# Redesigning a minibinder against a FeoA domain protein

The target is a FeoA domain-containing protein from Erysipelotrichaceae.

Target sequence: MNASEMREQQLCEVIRVHMEEADTKRLFYLGIYEGAIIRLIQKAPLQDPYLFYVQGTHLILRKQDAQRIEVKCL

Starting binder: MSEIYKRLLKLYDENPEELEELALKYIAENDGKIGFVKAFFIFAHENGLSEEELNEFVEYVVEEYDFESKEEVEEIKEEILNQ

Every structure and outcome here comes from computer prediction, not laboratory measurement.

1. The first candidate makes the change Glu20→Asp in the binder's second helix, where the glutamate rests against the target's Ile60. Predicted binding is essentially unchanged, so the starting design remains the parent sequence. The shorter aspartate only grazes Ile60, but the binder's Leu24 now reaches it, which may compensate.

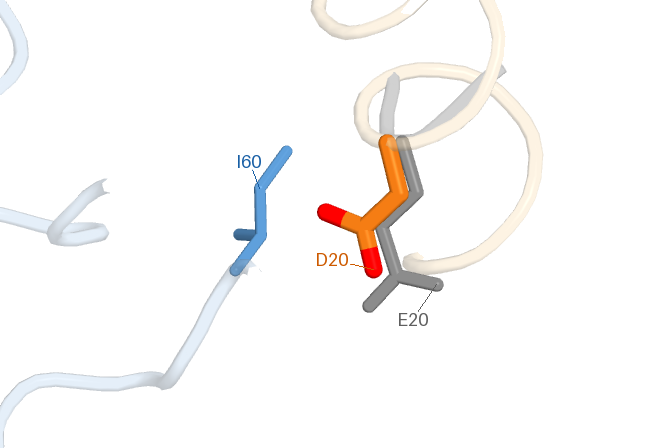
Glu20→Asp beside the target's Ile60, with the old binder overlaid on the new pose (old side chain gray, new one orange, target residues blue). These views use one predicted model apiece and draw its polar contacts as dashes; the text counts only contacts that most of the models share.

2. Lys33→Ser alters a third-helix residue whose backbone hydrogen-bonds to the target's Gln42. The candidate ranks worse and is dropped. It has no reliable modelled placement on the target. Serine offers the same backbone groups, so the lysine side chain probably contributes something beyond that bond.

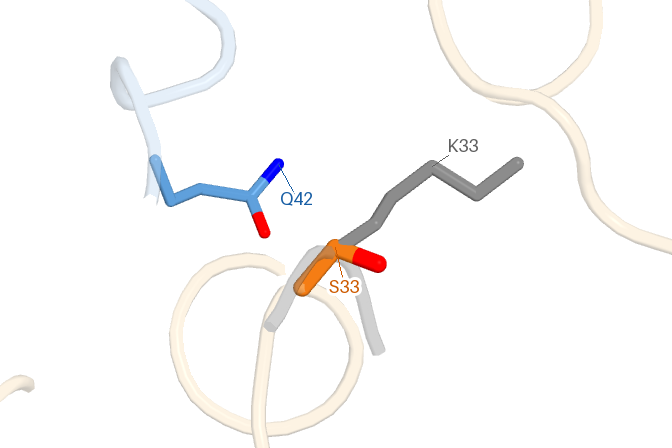
Lys33→Ser and the target's Gln42.

3. In the binder's second helix, Ala23→Arg replaces a small residue that just brushes the target's Ile60. Computed binding goes down, and the alanine stays. The binder's position becomes uncertain, perhaps because a long, charged side chain fits poorly so near a hydrophobic strand residue.

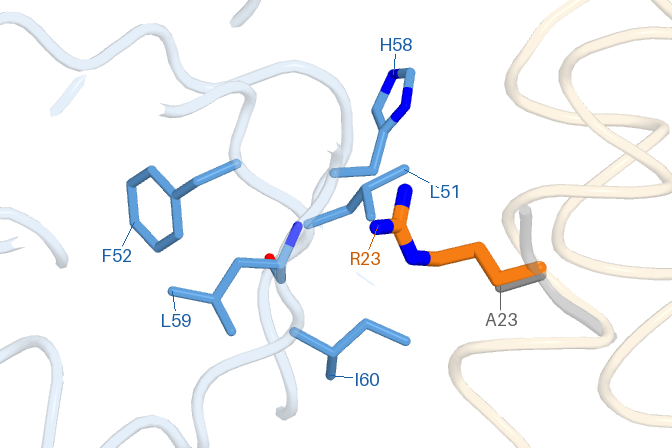
Ala23→Arg, overlaid on the earlier pose, with the target's Leu51, Phe52, His58, Leu59 and Ile60.

4. Phe40→Leu removes a ring in the binder's third helix that lies against Ala44 and Pro49 in a target loop. The calculation disfavors the change, which is discarded. No dependable arrangement of the complex emerges. Leucine is also hydrophobic, so the ring's size and flat face may be what suits this loop.

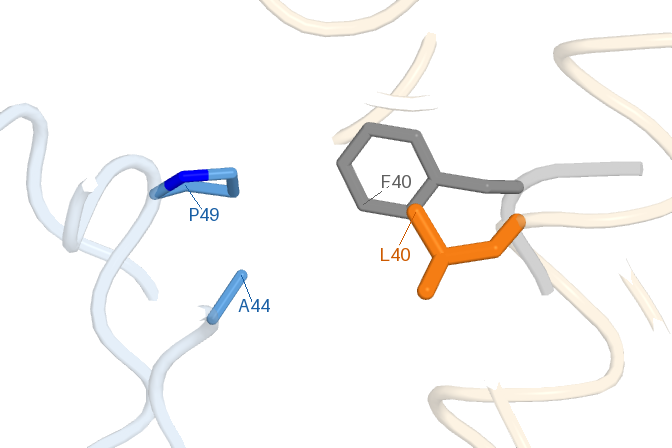
Phe40→Leu with the target's Ala44 and Pro49.

5. Glu64→Gln neutralizes a residue in the binder's fourth helix that touches the target's Pro45 and Leu46. The candidate ranks about level with the parent sequence and is not adopted. Glutamine only skims the target's Pro45 and Gln47, while the binder's Leu8 and Leu9 reach the target's Leu46. The negative charge here seems dispensable.

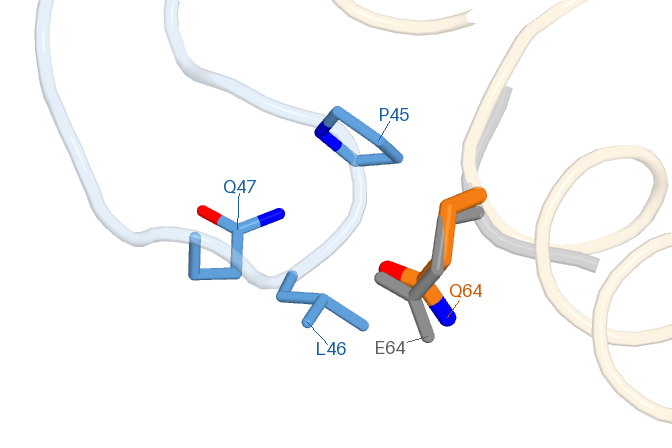
Glu64→Gln near the target's Pro45, Leu46 and Gln47.

6. Tyr5→Glu falls in the binder's first helix, where the tyrosine contacts the target's Leu46 and Asp48 and hydrogen-bonds to the Asp48 backbone. Computed binding goes up sharply, and this becomes the parent sequence. Glu5 touches only Leu46, now joined there by the binder's Leu8 and Leu9, while the binder's Tyr12 takes over contact with Asp48. Removing the ring may let the helix settle around the hydrophobic Leu46. Similar shifts brought no gain in candidate 5, however, so that explanation is incomplete.

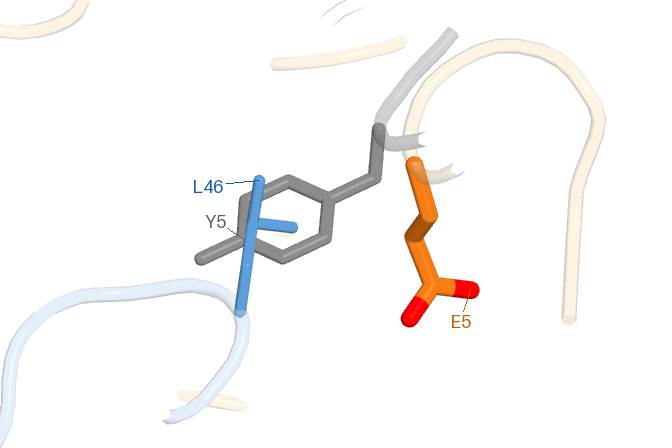
Tyr5→Glu at the target's Leu46, with the old binder overlaid on the new pose.

7. Lys77→Met lies in the binder's fifth helix, where the lysine makes no lasting contact with the target. The modelled interface deteriorates, and lysine is retained. Methionine also stays clear of the target. The binder's Phe36 loses touch with the target's Ile60, but the contacts offer no clear link to this change.

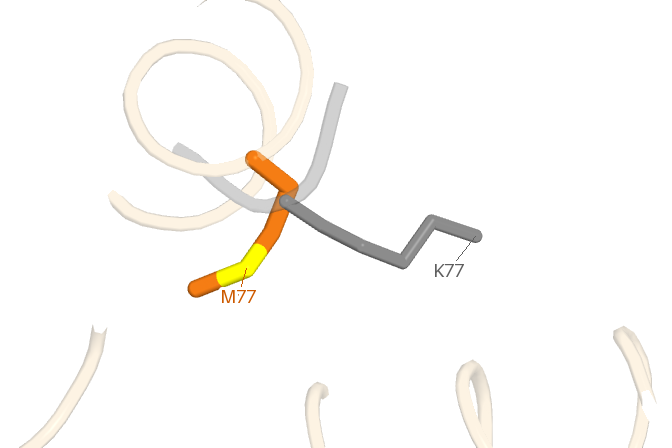
Lys77→Met, with no target residue near enough to show.

8. Tyr65→Ile changes a binder loop residue that lies along the target's Lys43, Ala44 and Pro45, hydrogen-bonding to Gln42 and the Lys43 backbone. Predicted binding is greatly reduced, so the parent sequence stands. Isoleucine keeps only the Pro45 contact. It lacks both the ring's reach and the hydroxyl group, which likely accounts for the loss.

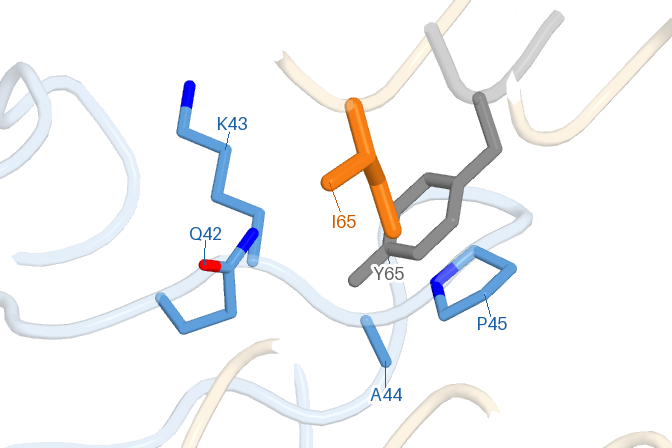
Tyr65→Ile with the target's Gln42, Lys43, Ala44 and Pro45.

9. This candidate combines Leu24→Lys, Phe36→Ile and Tyr60→Met. The binder's Leu24 touches the target's Ile60, and its Phe36 spans target residues Gln42 through Pro45, plus Pro49, Leu51 and Ile60. The binder's Tyr60 meets the target's Pro45 and Leu46 and hydrogen-bonds to the Leu46 backbone. The combination ranks far worse and is set aside. The prediction cannot place it with any certainty. Losing two rings and putting a charge near Ile60 could each hurt, but their effects cannot be separated.

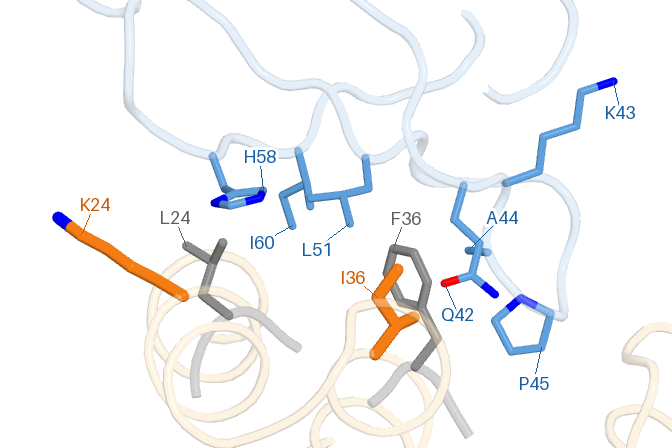
Phe36→Ile and Leu24→Lys with the target's Gln42 to Pro45, Leu51, His58 and Ile60.

10. Lys33→Asn returns to the binder residue whose backbone bonds to the target's Gln42. The calculation strongly disfavors it, and the lysine stays. As with serine, no trustworthy bound structure results. Both replacements are shorter, uncharged and less inclined to form a helix, and any of those differences might matter.

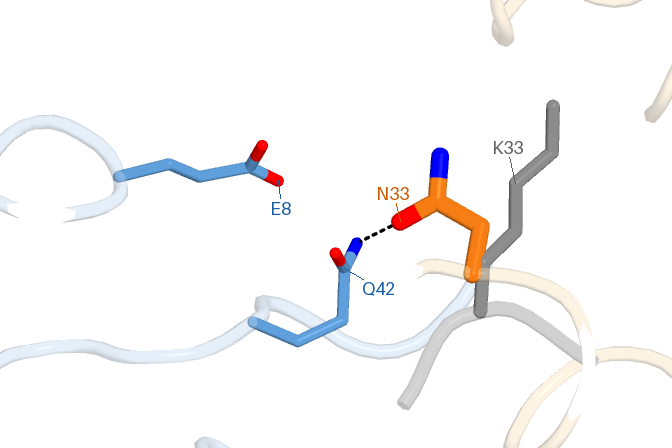
Lys33→Asn with the target's Glu8 and Gln42.

11. Gly32→Pro sits at the start of the binder's third helix, where glycine makes only glancing contact with the target's Gln42 and Leu51. The modelled interface improves, giving a new parent sequence. Proline nestles against the target's Ile41, Gln42 and Leu51. Its ring probably adds nonpolar surface against these strands while stiffening the helix start. The gain comes despite the binder losing Lys33's backbone bond to Gln42 and Phe36's contact with Ile60.

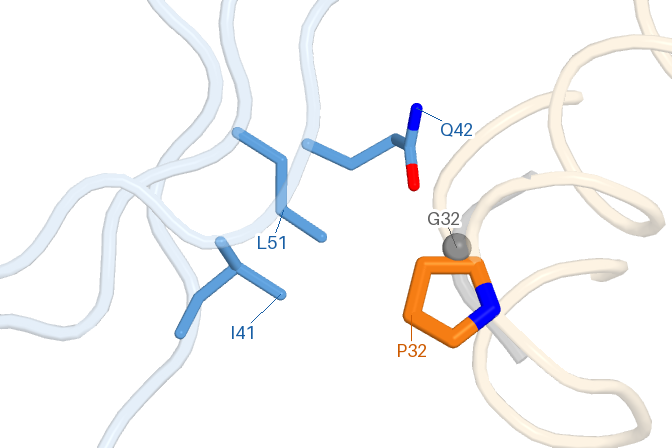
Gly32→Pro with the target's Ile41, Gln42 and Leu51.

12. Tyr65→Asp puts a short acid in place of the binder ring that covers the target's Lys43 to Pro45 and bonds to Gln42 and Lys43. Computed binding goes down, and the tyrosine is kept. Aspartate makes just a faint contact with Pro45 and neither hydrogen bond. With both a polar and a nonpolar replacement disfavored, this site appears to need tyrosine's combination of reach, ring and hydroxyl.

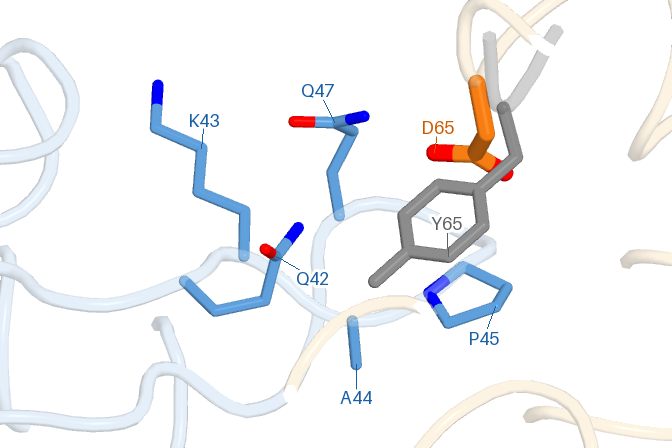
Tyr65→Asp with the target's Gln42 to Pro45 and Gln47.

13. Leu24→Val shortens a side chain in the binder's second helix that leans on the target's Ile60. Predicted binding holds steady, and the parent sequence keeps its leucine. Valine scarcely reaches Ile60, suggesting that this one contact contributes little.

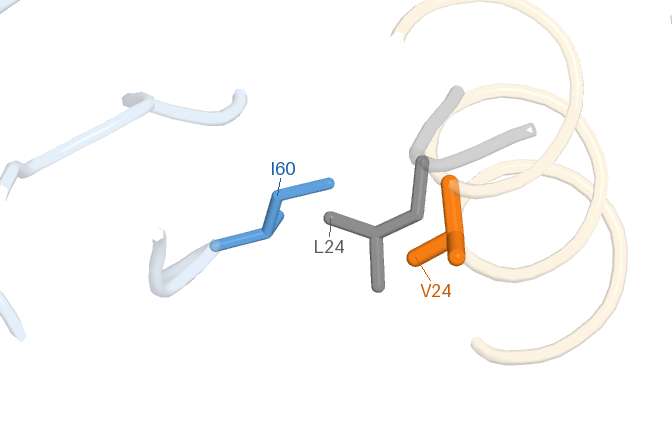
Leu24→Val beside the target's Ile60.

14. Glu52→Lys reverses a charge in the binder's fourth helix, at a position with no persistent target contact. The ranking is about the same, and the change is not carried forward. Lysine does not engage the target either, which probably explains why both charges are tolerated.

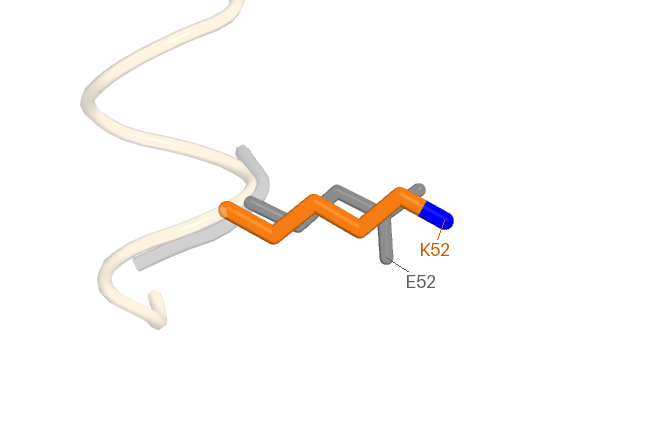
Glu52→Lys, with no target residue within drawing range.

15. Lys33→Ile changes a binder residue that, in the current parent sequence, only lightly touches the target's Gln42. The modelled interface deteriorates markedly, and the change is dropped. Isoleucine presses against Gln42, and the binder's Glu64 gains a hydrogen bond to the target's Gln47. However, the binder's Tyr65 loses its bond to Gln42 and its packing against Lys43 and Ala44. Lysine may help by leaving Tyr65 well seated, though that cannot be checked for the serine and asparagine candidates.

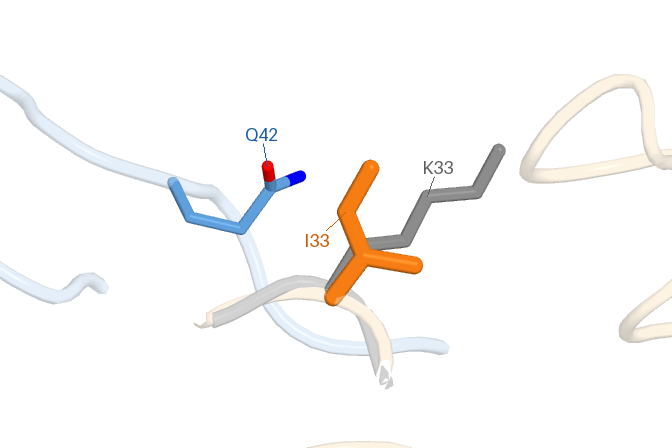
Lys33→Ile and the target's Gln42.

16. Asp13→Ala, Ile27→Met and Phe57→Met arrive together. The binder's Asp13 forms a salt bridge with the target's Arg62, while its Ile27 and Phe57 touch the target's Leu51 and Pro45, respectively. Predicted binding is much reduced, and none of the changes is kept. The complex no longer has a well-defined predicted geometry. Alanine cannot make the salt bridge, and flexible methionines may fit less snugly, but no single change can be blamed.

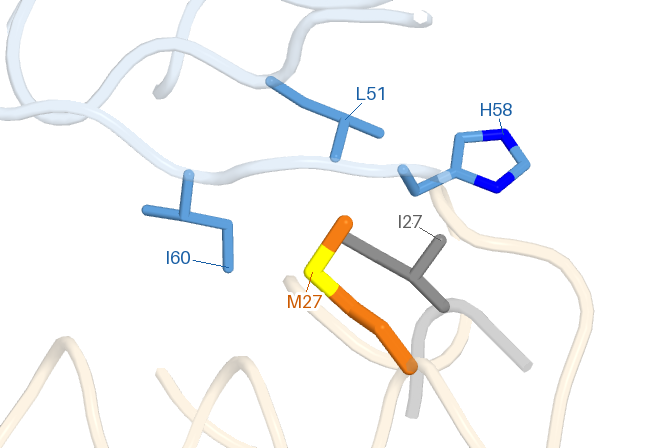
Ile27→Met with the target's Leu51, His58 and Ile60.

17. This candidate pairs Ile42→Leu and Ala44→Gly in the binder's third helix with Val61→Leu in its fourth. None of the original residues has a consistent target contact. The calculation favors the combination, and all three changes are kept. The binder's Leu42 and Gly44 remain off the interface, while its longer Leu61 reaches the target's Pro45. That added hydrophobic contact is a plausible cause, although Leu61 is never tested alone.

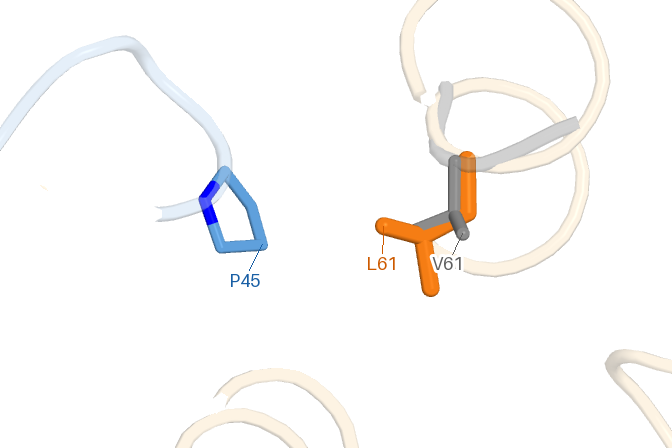
Val61→Leu beside the target's Pro45.

The best design overall is candidate 17, which carries Tyr5→Glu, Gly32→Pro, Ile42→Leu, Ala44→Gly and Val61→Leu. It ranks far better than the start, and its interface is predicted with confidence.

Final binder: MSEIEKRLLKLYDENPEELEELALKYIAENDPKIGFVKAFFLFGHENGLSEEELNEFVEYLVEEYDFESKEEVEEIKEEILNQ

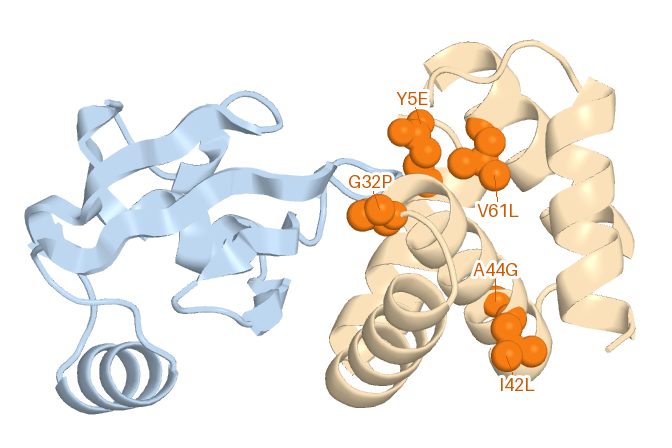
The final complex, with the target pale blue, the binder pale orange and side chains that differ from the start as orange spheres.

The predictions favor a binder that wraps the target's Ala44 to Pro49 loop in aromatic and hydrophobic side chains. On the binder, Phe40 and Tyr65 have the clearest support, with Tyr65 also hydrogen-bonding to the target's Gln42 and Lys43. The binder's Phe36, Phe57, Tyr60 and Leu61 complete the cover over the target's Pro45, though each is tested only alongside other changes. Around the target's Leu46, glutamate is favored over tyrosine at binder position 5, with Leu8 and Leu9 supplying nonpolar contact.

On the target's strands, the calculation prefers proline to glycine at binder position 32, facing Ile41, Gln42 and Leu51. The binder's Tyr12 and Asp13 provide polar partners for the target's Arg62, although their individual worth is untested. Binder positions 20, 24, 52 and 64 tolerate the substitutions tried. The predictions argue against removing the binder's rings at 40 or 65, putting arginine at 23, or replacing its lysines at 33 and 77, even though those lysines touch the target little or not at all.